The starting design is a 91-residue minibinder modelled against the small subunit of a Clostridia acetolactate synthase, possibly just one domain of it. It lies edge to edge with a target strand and rests a helix alongside. All structures here are computed, and every outcome rests on a model's assessment of the interface rather than on measurement.

Target: MKGIFSVLVENKDGVLSQISGLFARRGFNIDSLAVGETERHDISSMTIVSTGDQRTVDQIEKHLNKKLDVIKVRRLEETRSVLHELMLIKVSYSATNRSSLIELCSVMGAKIVHVSPKSMVIEFHAAPDVLTDFIELVRSFGILELQRTGTICMAKD

Starting binder: MGFTIIPRTVDGREERIEAEDLEALEAVLLGFVENAEQYEFAAVTENGEEDRSALIAFGPGGRAPWSLHVYRVDMDALPVLARVADRLASQ

Predicted structure:
Amino acid sequence: MKGIFSVLVENKDGVLSQISGLFARRGFNIDSLAVGETERHDISSMTIVSTGDQRTVDQIEKHLNKKLDVIKVRRLEETRSVLHELMLIKVSYSATNRSSLIELCSVMGAKIVHVSPKSMVIEFHAAPDVLTDFIELVRSFGILELQRTGTICMAKD
Amino acid sequence: MGFTIIPRTVDGREERIEAEDLEALEAVLLGFVENAEQYEFAAVTENGEEDRSALIAFGPGGRAPWSLHVYRVDMDALPVLARVADRLASQ
Repeated sequence: MKGIFSVLVENKDGVLSQISGLFARRGFNIDSLAVGETERHDISSMTIVSTGDQRTVDQIEKHLNKKLDVIKVRRLEETRSVLHELMLIKVSYSATNRSSLIELCSVMGAKIVHVSPKSMVIEFHAAPDVLTDFIELVRSFGILELQRTGTICMAKD
Repeated sequence: MGFTIIPRTVDGREERIEAEDLEALEAVLLGFVENAEQYEFAAVTENGEEDRSALIAFGPGGRAPWSLHVYRVDMDALPVLARVADRLASQ
């Protein structure tokens, strides 16, 4: 199952290293992590996505709440939240399949941001599973480079 | 394990840097932190794993917030990325 955690932290004393250490010591996996400053320089907001059984996900939430510099932990429900991710992907093409790649981007709502003689750079922002579907659709053209930011998530309520 | 690192400068230049191991990765990234005003971001990819990547945005000139984005990076690499982000946060 997927655990999605919104974590608000103070930027003190290596707090990010402490959180990463918690995951490593406990054997918790990280599918993605996004963290950055809020409107206050001393406060950061973090989205952590981890896959595990119910017990593991409950333990992650429990251990995060025990950290001194953690202000707030919220486990988000996928169905009650907005999930989003940005991807840049460089895809090869030939003269015979260029139109197919362009049409696919148009249908999926992906943006071609650069065209070279034998490749394109495509920007796509969507829910993570939609990005994964797009990656599989373009794999037959040839993926040259791929960058994903990982998930950000915000509860609707 | 190995890593490909692509920094982007504030004037749009990019350079490809290879790091052979975690110690090299950390040294390269901390070098960018020491000169963070020159860089917009650095992209990090684990060699051989096309969907394992990280992005570090430096917030040059202090006007934009820094950020770290990690997608399925090897768990051993995560402590390096966290230390780099902690160094950014302390500036």

Binder Trp66, Leu68, Val70 and Arg72 pair through their backbones with target Glu37, Val35, Leu33 and Asp31. The binder's second helix covers target Leu16, Phe23 and Ile30, while other binder residues reach target Arg139, Gln147 and Arg148.

## Trial 1: D51E

Binder Asp51, in a loop, has no lasting contact with the target. Does D51E improve predicted binding?

Result: Yes, and it is carried forward. Glu51 packs against target Leu146, probably thanks to its extra methylene, and binder Ser53 now leans on target Gln147.

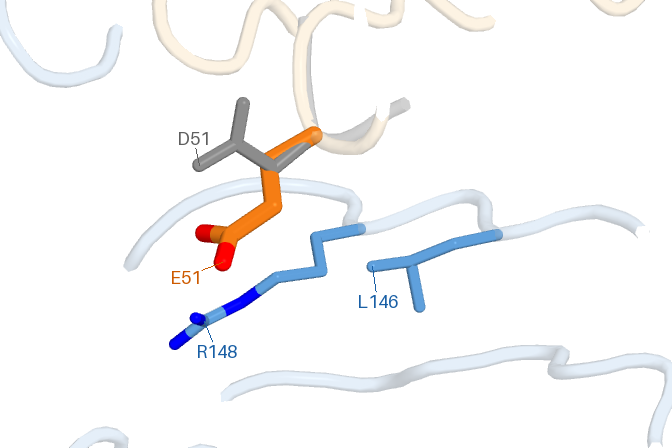
D51E near target Leu146 and Arg148, with the old side chain gray, the new one orange and target residues blue. Here and below, any dashes link polar atoms that lie close in one sampled model; some don't hold up in repeat predictions, and the text doesn't count them.

## Trial 2: A43L/V44Y/A82M/A89G

Binder strand residues Ala43 and Val44 graze target Gln147. In the helix, Ala82 rests on target Leu16 and Ala89 brushes target Asn11. Is this variant's predicted binding stronger or weaker?

Result: Much weaker. The model cannot place the binder reliably. Crowding is possible, but no single mutation can be blamed.

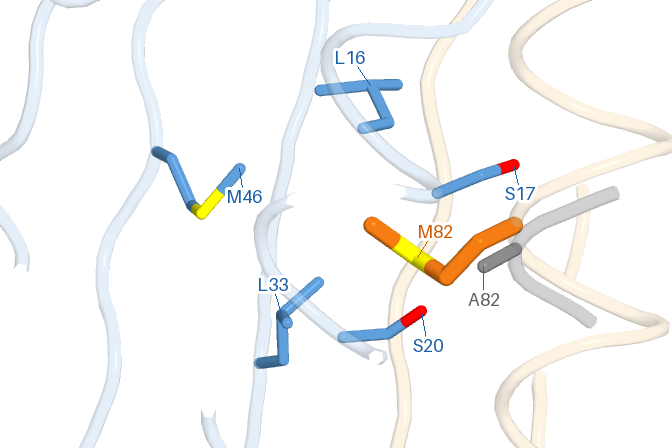
A82M among target Leu16, Ser17, Ser20 and Leu33.

## Trial 3: R72K

Binder loop residue Arg72 lies against target Asp31 and shares a backbone hydrogen bond with it. What would you expect for binding with R72K?

Result: Essentially no predicted change, so Arg72 stays. Lysine loses the packing but retains the backbone bond and positive charge, which may be enough.

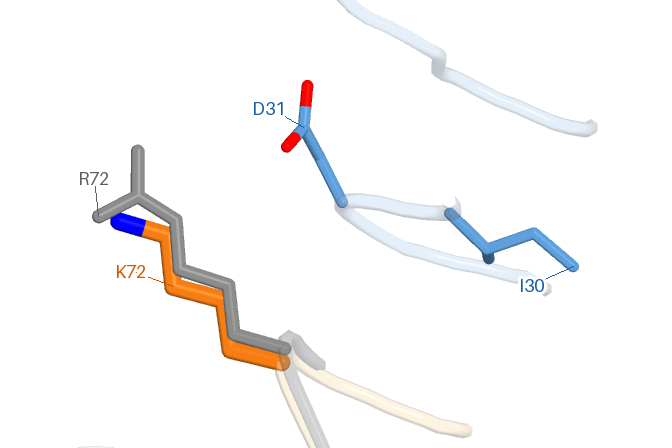
R72K beside target Ile30 and Asp31.

## Trial 4: L68F

Binder Leu68, in the edge strand, pairs with and packs on target Val35. What happens to modelled binding with L68F?

Result: It goes down. Phe68 holds those contacts and reaches target Leu33. Binder Trp66 gains a hydrogen bond to target Glu37 but leaves target Leu16, suggesting that the ring disturbs neighboring packing.

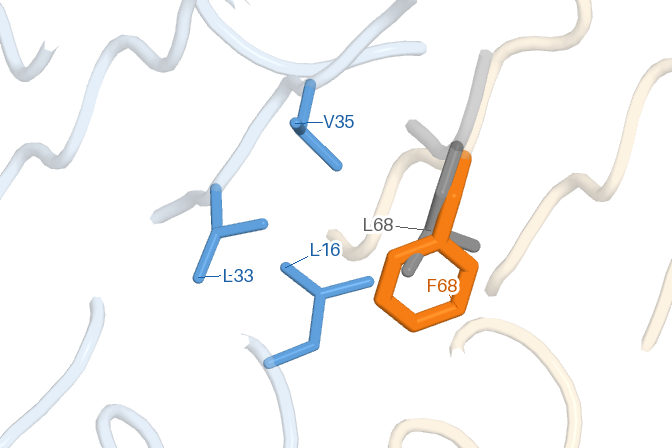
L68F with target Leu16, Leu33 and Val35.

## Trial 5: A43Y/V70F/A82S/A85S

Binder Ala43 skims target Gln147, Val70 pairs with target Leu33, and Ala82 and, faintly, Ala85 touch target Leu16. Do these mutations make a better predicted binder?

Result: No, a far worse one. Tyr43 meets target Gln147, Phe70 adds target Ile30, and Ser82 hydrogen-bonds to target Ser20. However, binder Trp66, Arg72 and Asp86 each lose packing. The extra bulk and polarity may together unsettle a snug, oily surface.

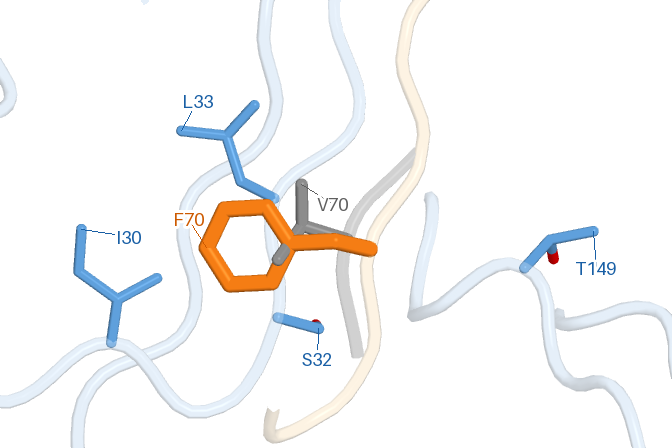
V70F near target Ile30, Ser32 and Leu33.

## Trial 6: E50A

Binder loop residue Glu50 forms a salt bridge with target Arg139. Is E50A predicted to bind more strongly or more weakly?

Result: Far more weakly. Ala50 packs on target Leu146, but this small contact apparently cannot replace the charge pair.

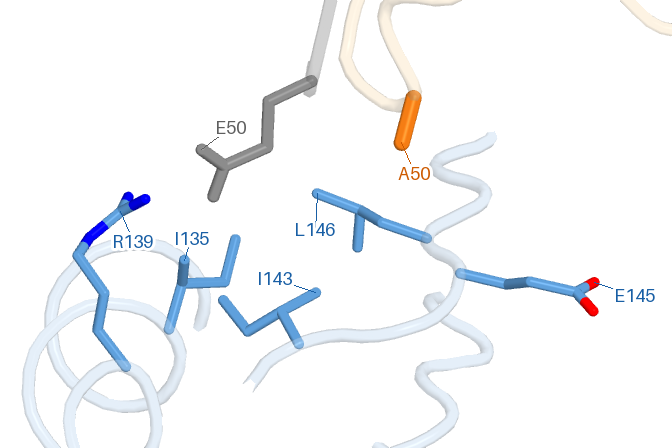
E50A near target Arg139, Glu145 and Leu146.

## Trial 7: A43G/Y71G/A82S/A89R

Binder Tyr71, in the edge strand, packs against and hydrogen-bonds to target Arg148. The three alanines sit by target Gln147, Leu16 and Asn11, respectively. What outcome for binding would you anticipate?

Result: A steep predicted decline, with no dependable binding arrangement. Losing the ring and putting flexible glycines into strands are plausible causes, though untested separately.

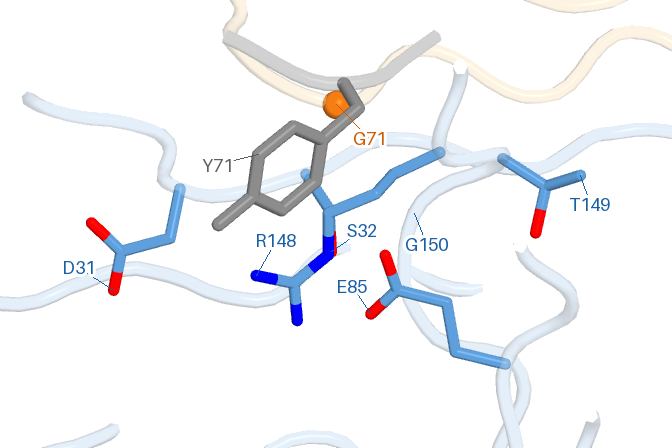
Y71G near target Asp31, Arg148 and Thr149.

## Trial 8: P79E

Binder Pro79, in the second helix, only grazes target Ser20. Where does predicted binding go with P79E?

Result: Up, and Glu79 is kept. It merely brushes target Ser20, Gly21 and Ala24, but binder Met75 now packs on target Phe23 and Ala24. Removing proline may let the helix settle better.

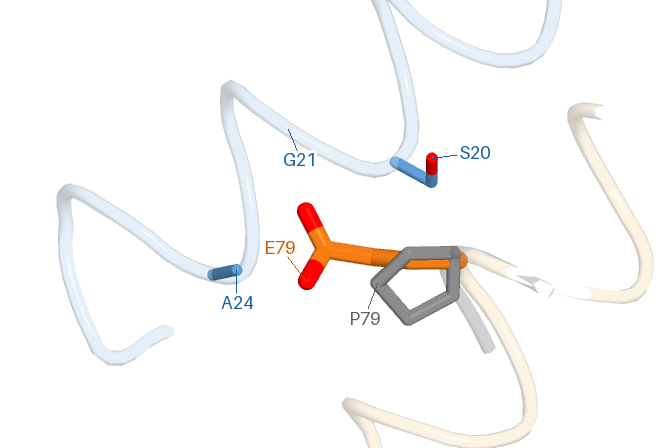
P79E facing target Ser20, Gly21 and Ala24.

## Trial 9: E34D/A43L/E50L/S53N

Binder Glu34, in the first helix, makes no steady target contact. Ala43 skims target Gln147, and Glu50 bridges to target Arg139. Strand residue Ser53 touches target Gln147 and hydrogen-bonds to the Arg148 backbone. Does this set improve modelled binding?

Result: Yes, and all four are carried forward. Leu43 packs on target Gln147, and Asn53 adds a hydrogen bond to it while preserving serine's contacts. Asp34 stays out of contact, and Leu50 lightly touches target Ile143 through Leu146. In this design binder Glu51 pairs with target Arg139, which may explain why Glu50 can go. The credit belongs to the group.

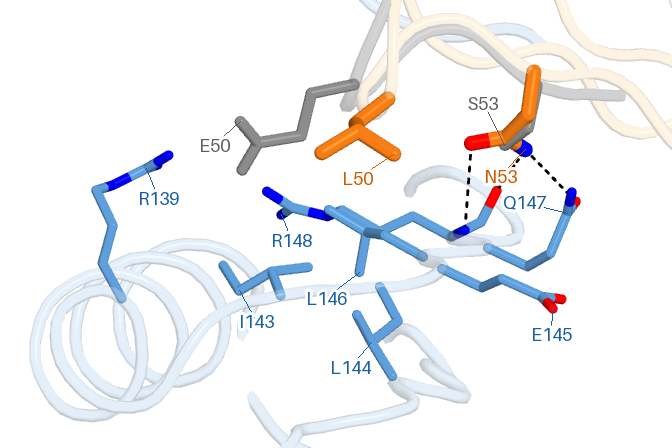
S53N and E50L along target Arg139 and Ile143 through Arg148.

## Trial 10: T45A/N53E/Y71H/R72Y

Binder strand residue Thr45 grazes target Gln147, Asn53 bonds to target Gln147 and Arg148, Tyr71 holds target Arg148, and Arg72 pairs with target Asp31. Stronger or weaker predicted binding?

Result: Much weaker, and the binder's placement becomes uncertain. Altering both partners of target Arg148 may contribute, but the mutations cannot be disentangled.

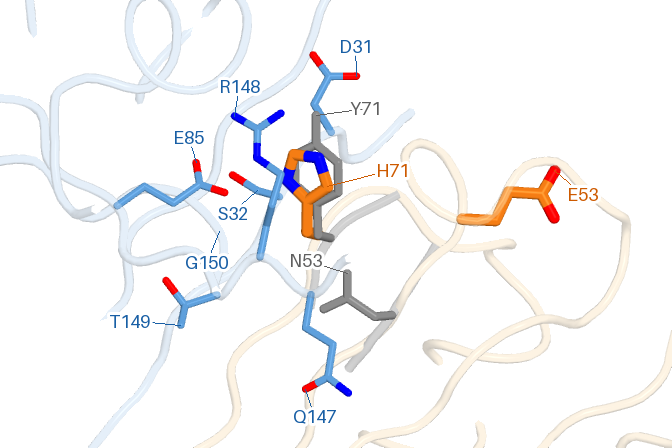
Y71H and N53E near target Asp31, Gln147 and Arg148.

## Trial 11: L68M

Binder Leu68 still sits against target Val35. What would you expect for binding with L68M?

Result: A predicted decline. Met68 retains the Val35 contacts, yet binder Trp66 again leaves target Leu16, and binder Asn53 loses its bond to the target Arg148 backbone. Closer packing by binder Leu50 does not compensate. Leucine's shape seems to suit this spot better than either replacement.

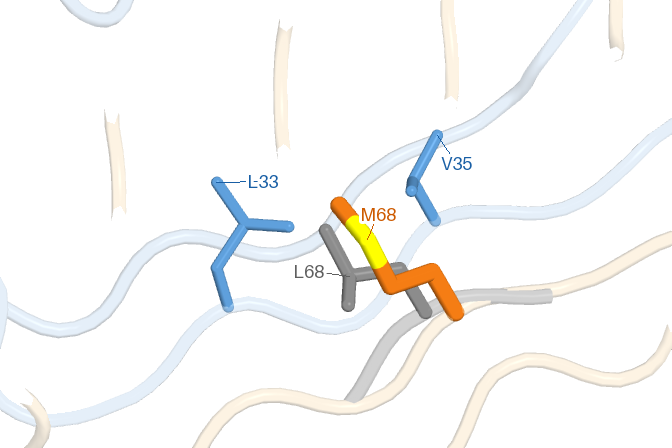
L68M beside target Leu33 and Val35.

## Trial 12: P65A

Binder Pro65, in the loop before the edge strand, rests on target Glu37. What happens to computed binding with P65A?

Result: It stays about level, and Pro65 remains. Alanine hardly reaches target Glu37, so that packing probably contributes little.

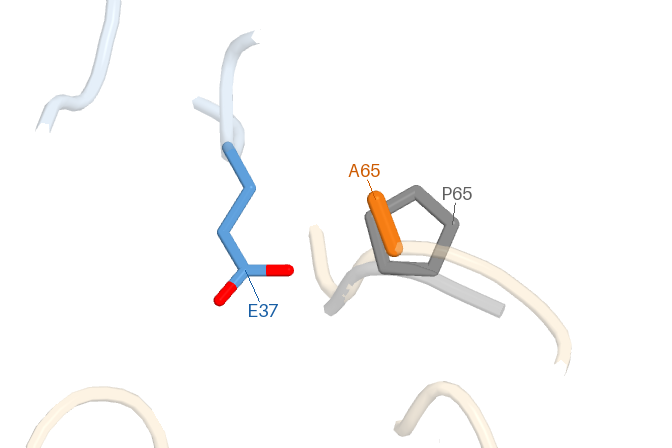
P65A next to target Glu37.

## Trial 13: L50I/E51H/P65V/A82L

Binder Leu50 brushes target Ile143 through Leu146, and Glu51 engages target Arg139 and Leu146. Pro65 touches target Glu37, and Ala82 touches target Leu16. Is the variant a better predicted binder?

Result: No, a worse one. Ile50 packs on target Glu145 and Leu146, Val65 keeps target Glu37, and Leu82 adds target Ser20 and Leu33. His51 forms no salt bridge, however, a loss that may outweigh the added packing.

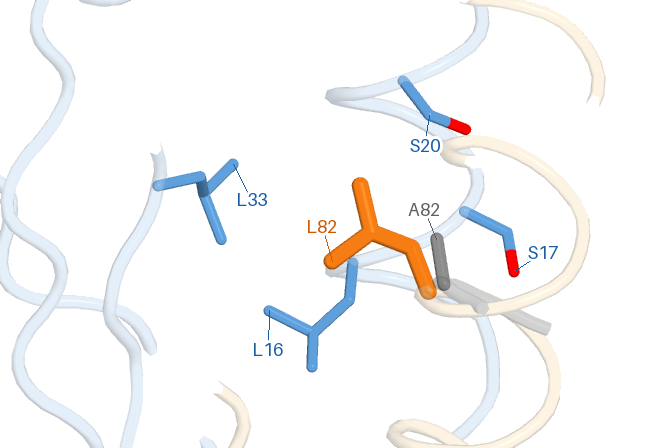
A82L among target Leu16, Ser17, Ser20 and Leu33.

## Trial 14: E51R/S67I/M75Y/D86I

Binder Glu51 pairs with target Arg139, and strand residue Ser67 skims target Val35 and Gly36. In the helix, Met75 covers target Phe23, Ala24 and Ile30, while Asp86 hydrogen-bonds to target Leu16 and Ser17. Does predicted binding strengthen or weaken?

Result: It weakens sharply, and no trustworthy complex emerges. Arg51 could repel target Arg139, and isoleucine cannot make aspartate's side-chain hydrogen bonds, though neither effect is isolated.

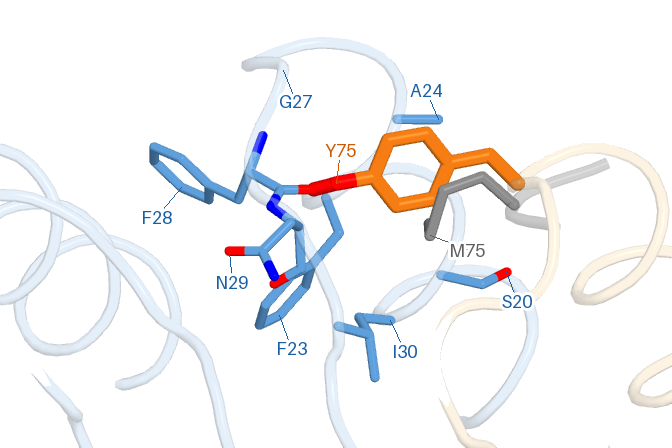
M75Y near target Phe23, Ala24 and Ile30.

## Trial 15: E51R/Y71E/A85V/D86E

Binder Glu51 and Tyr71 hold target Arg139 and Arg148. Ala85 grazes target Leu16, and Asp86 bonds to the backbone of target Leu16 and Ser17. What would you anticipate for binding?

Result: A large predicted decline, again without a reliable placement. The charge reversal, missing ring and longer acid at position 86 could each contribute.

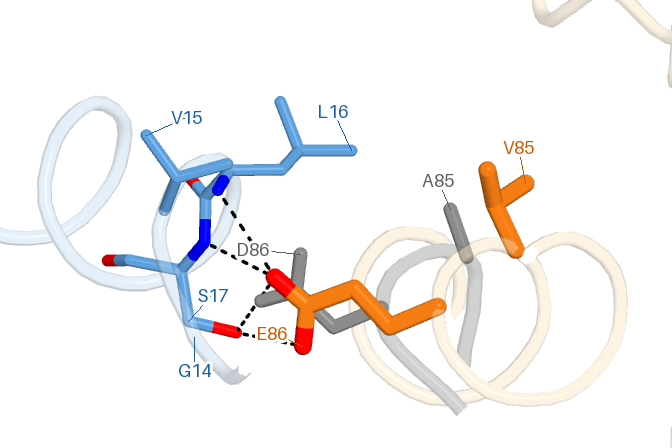
D86E and A85V beside target Gly14 through Ser17.

## Trial 16: S67Y

Binder Ser67 makes only slight contact with target Val35 and Gly36. Which way does predicted binding move with S67Y?

Result: Down, compared with the best design so far. Tyrosine touches those residues just as lightly. Despite some new packing elsewhere, binder Trp66 loses its backbone bond to target Glu37, hinting that the ring strains the strand pairing.

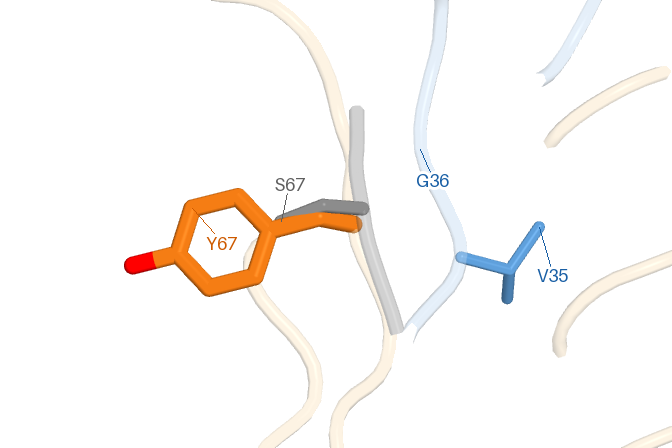
S67Y beside target Val35 and Gly36.

## What this target wants

The best design overall comes from trial 9 and carries E34D/A43L/E50L/D51E/S53N/P79E. It is predicted to bind far better than the start, with a confidently modelled interface.

Final binder: MGFTIIPRTVDGREERIEAEDLEALEAVLLGFVDNAEQYEFALVTENGELERNALIAFGPGGRAPWSLHVYRVDMDALEVLARVADRLASQ

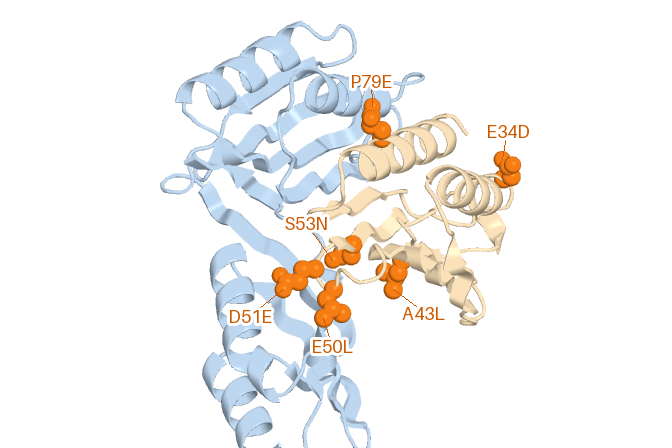
The final complex, with the target pale blue, the binder pale orange and changed side chains as orange spheres.

The predictions favor unbroken backbone pairing from binder positions 66, 68, 70 and 72, with leucine at 68 and Trp66 reaching target Leu16. Along the helix, they favor nonpolar Met75, Leu78 and Ala82 over the target's oily patch, glutamate over proline at 79, and Asp86 bonding to target Leu16 and Ser17.

They also favor an acid in the binder loop at 50 or 51 for target Arg139. The best model has Leu43 and Asn53 at target Gln147 and Tyr71 on target Arg148, although these residues, like Met75, Ala82 and Asp86, are only changed in groups, and Leu78 is never varied.

Binder positions 65 and 72 tolerate modest changes. The predictions argue against aromatic rings at 67 or 68, against leaving target Arg139 unpaired, and against adding contacts at the expense of existing ones.